A phenylalanine, with a tyrosine next in sequence, offers an aromatic surface on a strand of the target, a DUF4352 domain-containing protein from a Sphingobacteriaceae bacterium. The binder is a 91-residue minibinder with two helices. All structures here are computer models, and every effect on binding is predicted from them rather than measured.

Target sequence: MIPDSVTFSNHKVVLSIKNIKAKDVFNQPENDTSIEITYNLEVTNNDTINGKYIFINPKNFRLVLDNHHKLTHAFYNASGADPQSTTTSVGNIFNLPAKTKPVALDLFFADSVARVKINFK

Starting binder, the first lead: SPMRPLSPRERRILHRMNFYERVANRLENILRQLIRIARLYRQIRRLRGGGSEEARERARERAERLPELIDFIVDQVDLLVDYIRRRARRQ

Modelled complex:
Amino acid sequence: MIPDSVTFSNHKVVLSIKNIKAKDVFNQPENDTSIEITYNLEVTNNDTINGKYIFINPKNFRLVLDNHHKLTHAFYNASGADPQSTTTSVGNIFNLPAKTKPVALDLFFADSVARVKINFK
Amino acid sequence: SPMRPLSPRERRILHRMNFYERVANRLENILRQLIRIARLYRQIRRLRGGGSEEARERARERAERLPELIDFIVDQVDLLVDYIRRRARRQ
Repeated sequence: MIPDSVTFSNHKVVLSIKNIKAKDVFNQPENDTSIEITYNLEVTNNDTINGKYIFINPKNFRLVLDNHHKLTHAFYNASGADPQSTTTSVGNIFNLPAKTKPVALDLFFADSVARVKINFK
Repeated sequence: SPMRPLSPRERRILHRMNFYERVANRLENILRQLIRIARLYRQIRRLRGGGSEEARERARERAERLPELIDFIVDQVDLLVDYIRRRARRQ
């Protein structure tokens, strides 16, 4: 499966969304159901060997829903990559209201934003 | 494993186990980042004590990483505390 990815900084930084999954979650004591979206963030630094370390903190990424609302993470993790390396952060979670669907993820790096479309099928 | 529906008591036990697992995983992640900060700080001290222009430049590069790591850890602690507090209100 080819993951959706975006590039920043003239292709020196590649962010890839991997293993995106959804599951229904029963919430106690609210006694309701929500949707948990999890994903892994893969960070690739394509800079030259003497280039700079890149640290990616997905705190400000936003999950775009089919009702056009944007969500912040319930939990997230950061990772950094030395030049010519790839690292992955796991444990990135959004909690969605029932009867909503994720349609895109807005990724931010430096002063740039890119949107990755999400398709579970 | 049987496919029978869980009782309300069994659901509460499973929910509690999931809670503890998430707390433990987040604490472990925070601990790893704190250890990384401690190691980075010691590297900066050693490089500054080395006296060469190259060592001082390497010290500055490493010091530039600290604010992002610290901000990340503070945010992770805040999120974890909020998560625990929401759970504790229900007990």

Problem 1. What does L79Q, in binder helix 2, do to the starting design?

Solution. It is predicted to destabilize the complex. L79 rests against target F75 and Y76, while the variant cannot be placed reliably. A polar amide probably suits these rings less well than leucine, which stays.

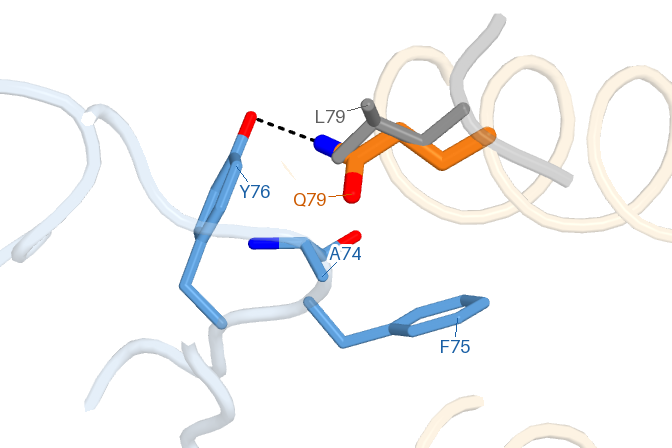
L79Q beside target A74, F75 and Y76, with the old side chain gray, the new one orange and target residues blue. Throughout, dashed lines are the polar contacts of just the one model drawn; the text goes by what most predictions agree on, which may be fewer bonds.

Problem 2. How does N18Q/R26N in helix 1 fare together with R87M/R90G in helix 2?

Solution. The variant is predicted to stabilize the complex and becomes the current lead. Q18 newly brushes target D24, V25 and F26. N26 keeps arginine's contact with target F75 but loses its backbone hydrogen bond to target G91. Position 87 stays unengaged, and G90 gives up target P29 and a salt bridge to target E30. New packing elsewhere, including binder R11 against target F26, may compensate, but no substitution can be singled out.

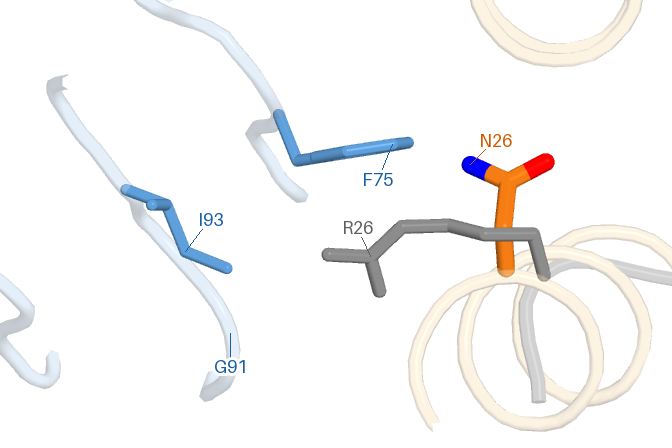
R26N with target F75, G91 and I93.

Problem 3. What follows from L14Q/L69F/L79I, spanning both helices?

Solution. Strong destabilization is predicted, so the lead stands. F69 adds target Y53 to its F55 contact, and I79 adds target F75 to Y76. However, Q14 loses leucine's packing against target F26, only grazing target K23, and the binder shifts. Uncovering that ring may contribute.

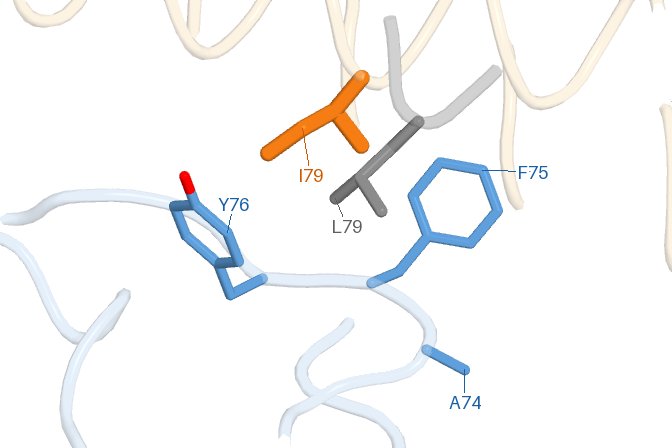
L79I with target A74, F75 and Y76.

Problem 4. What does L79Q do in the current lead?

Solution. It is predicted to destabilize the complex greatly and is dropped. Leucine lies against target Y76 here, and glutamine again leaves the binding arrangement uncertain, supporting a nonpolar preference.

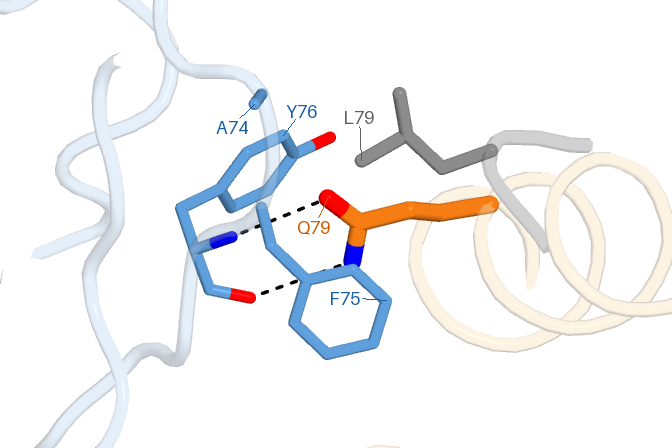
L79Q with target A74, F75 and Y76.

Problem 5. What is the effect of R22V in helix 1?

Solution. The complex is predicted to be much less stable, so R22 stays. Arginine forms a salt bridge with target E36 and leans on target F75. The variant has no dependable placement, plausibly because valine lacks both charge and reach.

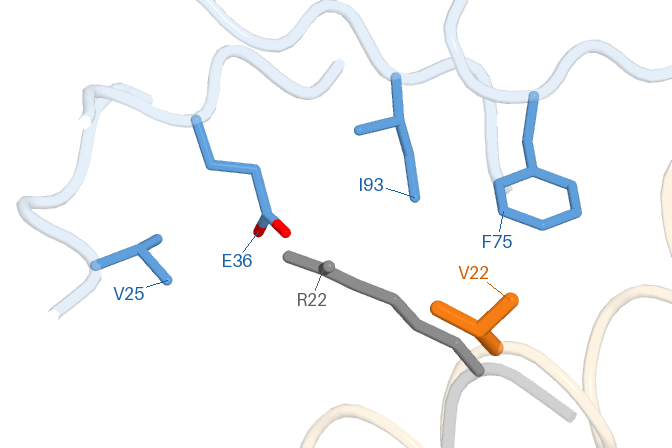
R22V with target V25, E36, F75 and I93.

Problem 6. How does R11I/F72L/Q76P, across both helices, compare?

Solution. It is predicted to destabilize the complex severely and is discarded. In the lead, R11 contacts target F26, F72 spans target F55, Y76, N77 and A78, and Q76 hydrogen-bonds to the target Y76 backbone. The variant's interface is unresolved. Proline may disrupt helix 2, though its effect is not isolated.

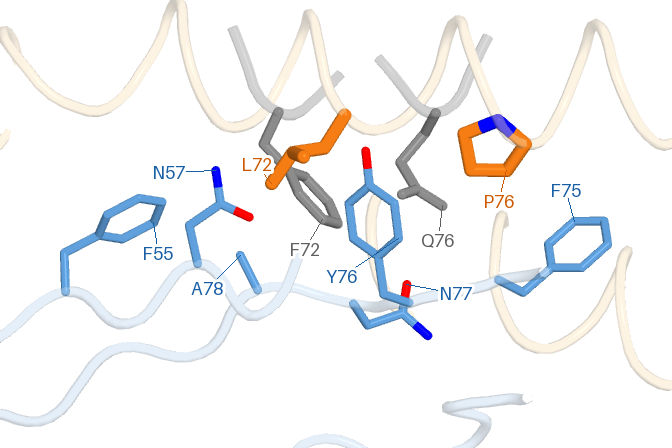
F72L/Q76P with target F55, N57 and F75 through A78.

Problem 7. What about M3I, in the binder's opening loop?

Solution. A large destabilization is predicted, and M3 stays. Neither side chain consistently touches the target, yet the binder moves and its R65 loses a salt bridge to target D82. Contacts at position 3 do not explain this.

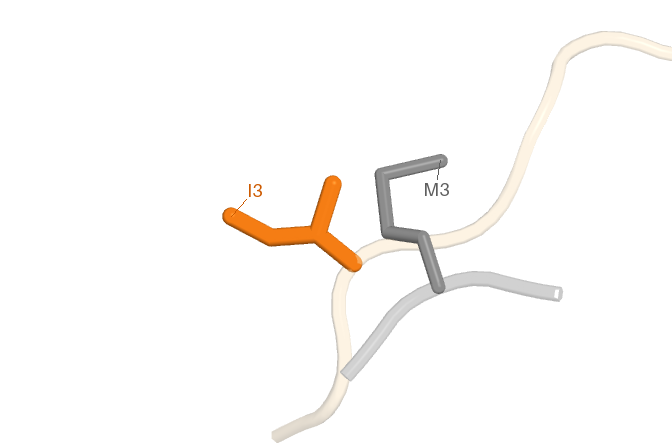
M3I, with no target residue near enough to draw.

Problem 8. What happens with R12L in helix 1 and R65K/L69R/F72R in helix 2?

Solution. The variant is predicted to be strongly destabilizing and is set aside. Originally, R12 skims target Q28, R65 engages target Y53 and D82, and L69 and F72 cover target F55. No reliable arrangement emerges afterward. Charged groups may be poor replacements over that ring.

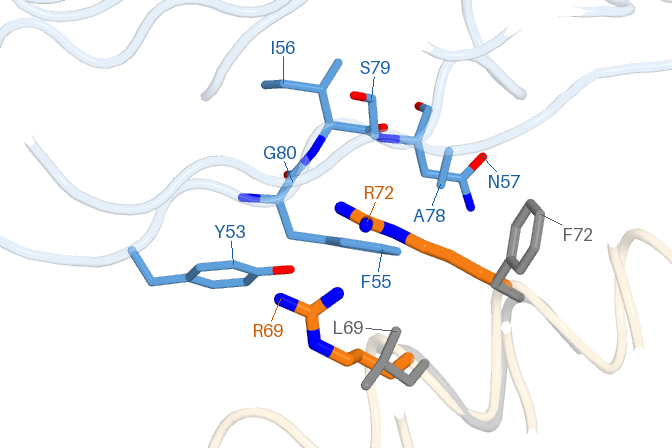
F72R/L69R laid onto the lead's pose, with target Y53, F55, I56, N57, A78, S79 and G80.

Problem 9. How does H15S/Q18I/F72M, involving both helices, turn out?

Solution. It is predicted to destabilize the complex sharply, leaving the lead unchanged. Serine may be too short for H15's hydrogen bond to the target F26 backbone, isoleucine removes Q18's amide nearby, and methionine replaces F72's ring. With the variant's placement uncertain, the cause stays open.

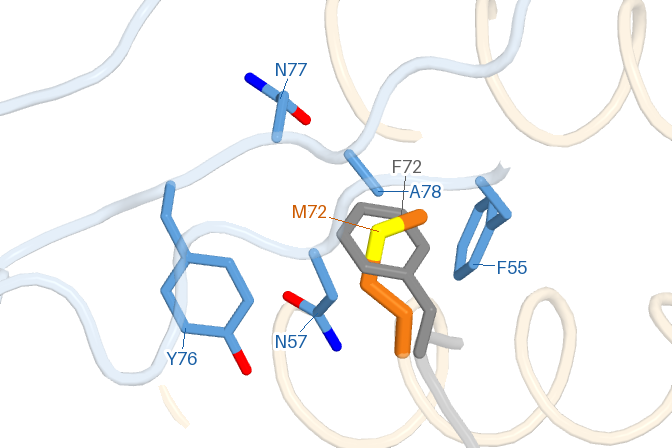
F72M with target F55, N57, Y76, N77 and A78.

Problem 10. What comes of S7G in the opening loop with E53R/E68Q in helix 2?

Solution. Stabilization is predicted, making this the current lead. Positions 7 and 53 have no lasting target contact before or after, and Q68 meets target F55 as glutamate did. A neutral amide may suit the ring better, but the contacts offer no clear explanation.

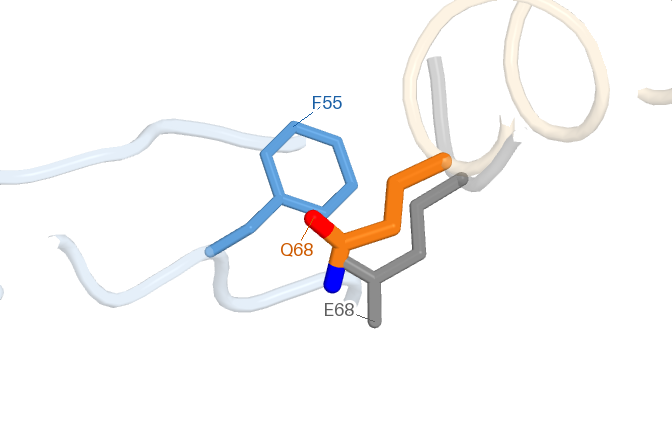
E68Q with target F55.

Problem 11. And L6A in that loop with R65Y/F72L in helix 2?

Solution. These are predicted to destabilize the complex and are not kept. A6 loses leucine's contact with target F26. Y65 meets target Y53 and F55 and bonds to the Y53 backbone, but forfeits the salt bridge to target D82. L72 retains only target Y76 and A78. The losses apparently outweigh the new hydrogen bonds.

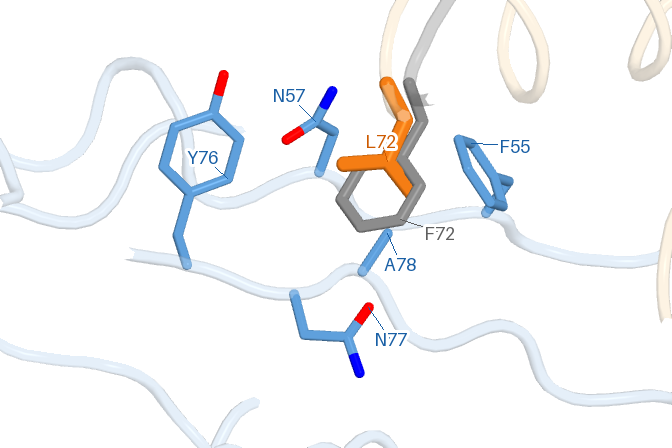
F72L with target F55, N57, Y76, N77 and A78.

Problem 12. What does N29I do in helix 1?

Solution. It is predicted to stabilize the complex and joins the lead. A hydrogen bond to target N77 gives way to packing against the same residue, and binder R22 gains target I93. Nonpolar cover may be worth more here than a bond that water can also supply.

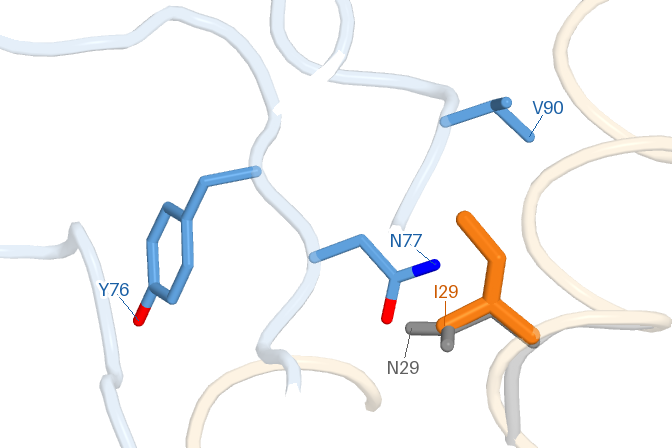
N29I with target Y76, N77 and V90.

Problem 13. How does helix 2 respond to Q68M/L69K/F72M/D75E?

Solution. The complex is predicted to be heavily destabilized, so the lead holds. M68 keeps target F55, but K69 leaves it and only brushes target Y53. M72 loses target Y76 and N77. E75 trades the salt bridge with target K59 for a hydrogen bond and packing with target Y76. Any of these losses could matter.

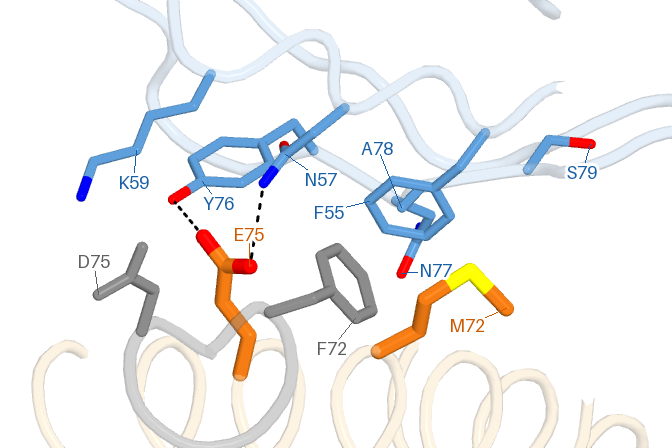
F72M/D75E with target F55, N57, K59 and Y76 through S79.

Problem 14. What is the effect of F72H in helix 2?

Solution. Histidine is predicted to stabilize the complex and is carried forward. It releases target F55, keeps target Y76, N77 and A78, and adds a hydrogen bond to the A78 backbone. A ring with polar nitrogens seems suited to this strand. Helix 1 also gains bonds, including a salt bridge from binder E21 to target K23.

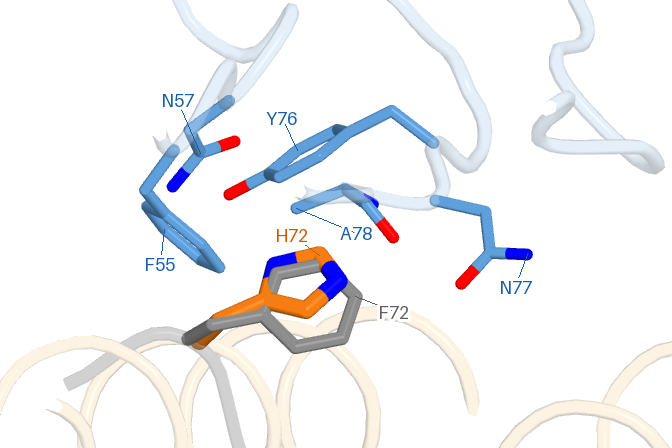
F72H with target F55, N57, Y76, N77 and A78.

Problem 15. What results from L6K/Q18R/R65M/L79Q, spread over the opening loop and both helices?

Solution. A steep loss of stability is predicted, and none is adopted. K6 leaves target F26, R18 loses glutamine's backbone bonds to target D24 and F26, and M65 loses target D82. Q79 bonds to the target Y76 backbone but abandons target F75. The binder also shifts, so blame cannot be apportioned.

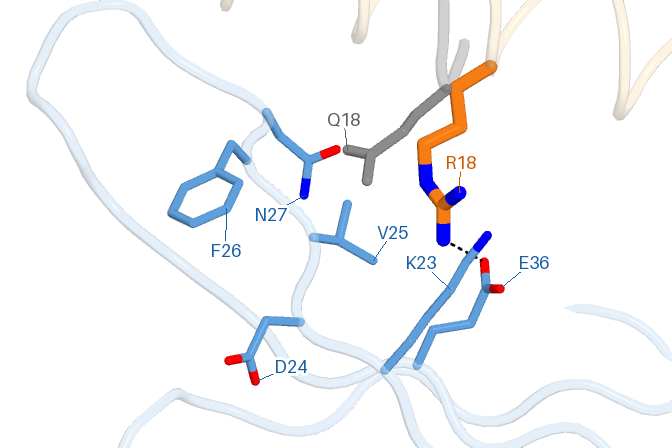
Q18R with target K23 through N27 and E36.

Problem 16. How does Q18N/R22N/Q76R, on both helices, fare?

Solution. It is predicted to destabilize the complex greatly and is rejected, with no trustworthy placement. N18 may fall short of the backbone that Q18 reaches, N22 cannot form a salt bridge with target E36, and bulkier R76 may upset glutamine's bonds to target Y76 and N77.

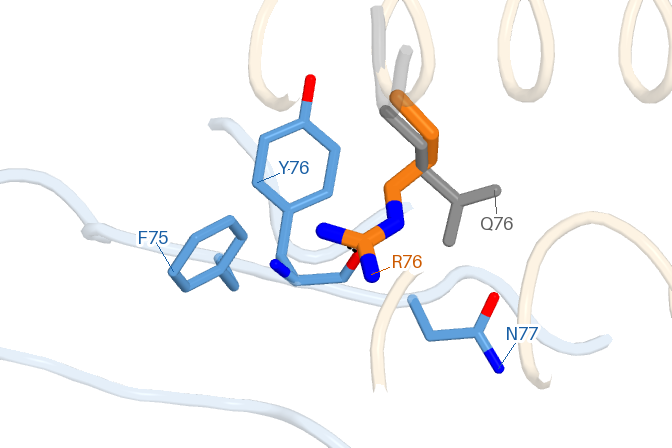
Q76R with target F75, Y76 and N77.

Problem 17. What about R22Y/N26W in helix 1 with H72V in helix 2?

Solution. Destabilization is predicted, and the lead remains. Y22 preserves contacts with target I93 and N95 but loses the E36 salt bridge. W26 adds target A74 to F75. V72 meets target F55, N57 and A78 without histidine's backbone bond. Added packing seemingly fails to repay the polar losses.

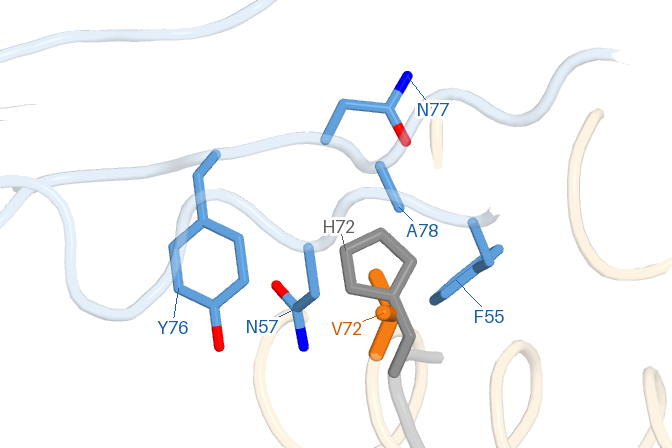
H72V with target F55, N57, Y76, N77 and A78.

Problem 18. What does D75K do in helix 2?

Solution. It is predicted to destabilize the complex drastically, so D75 stays. Aspartate pairs with target K59 and hydrogen-bonds to target Y76. The variant cannot be positioned with confidence, plausibly because the lysines repel.

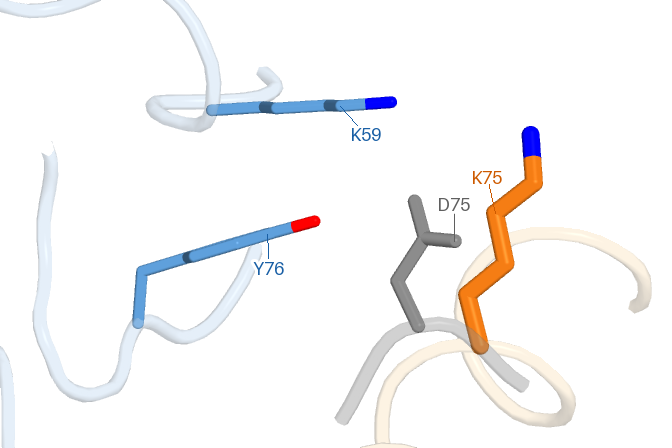
D75K with target K59 and Y76.

Problem 19. What does E64Q do in helix 2?

Solution. Predicted stability is essentially unchanged, and the lead is kept. Neither residue holds a contact with the target, which probably makes this charge unimportant.

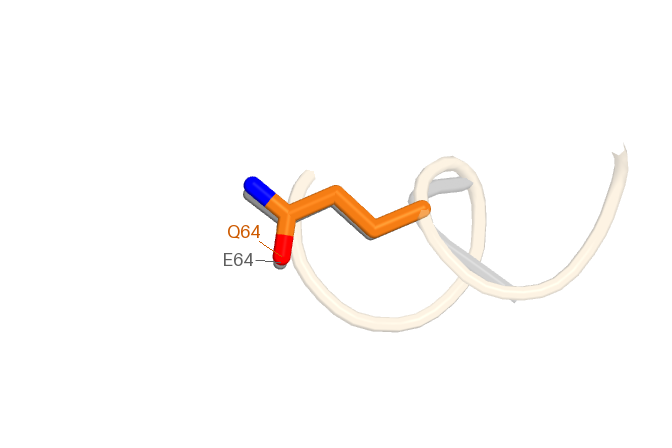
E64Q, with no target residue near enough to draw.

The best design is the variant from Problem 14, carrying S7G/N18Q/R26N/N29I/E53R/E68Q/F72H/R87M/R90G. It is predicted to form a much more stable complex than the start, with a confidently modelled interface.

Final binder: SPMRPLGPRERRILHRMQFYERVANNLEIILRQLIRIARLYRQIRRLRGGGSREARERARERAERLPQLIDHIVDQVDLLVDYIRRMARGQ

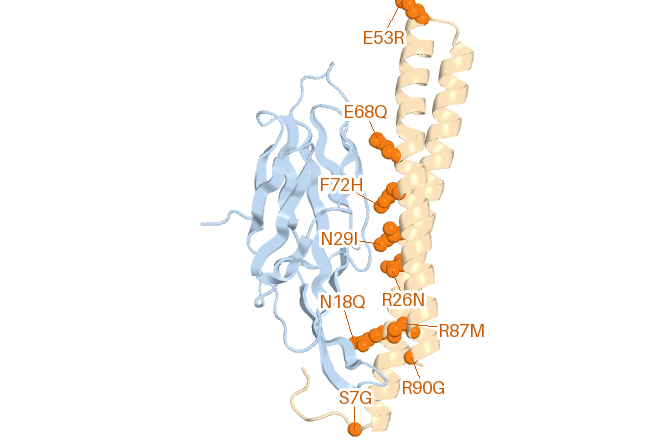
The final complex, target pale blue and binder pale orange, with side chains that differ from the start as orange spheres.

The predictions favor nonpolar cover over the target's aromatic residues: binder L79 against target F75 and Y76, and I29 against target F75 and N77. Binder L6 and L14 cover target F26, though they are changed only alongside other positions.

They also favor complementary charges, with binder R22 facing target E36, D75 facing target K59 and, less certainly, R65 facing target D82. Along the target's backbone, the preferred design places hydrogen-bonding side chains: binder H72 at target A78 has direct support, while H15, Q18 and Q76 are tested only in combinations.

The models disfavor glutamine at binder position 79, a short nonpolar residue at 22 and a positive charge at 75. Positions away from the interface also call for care, since M3I carries a large predicted cost without touching the target.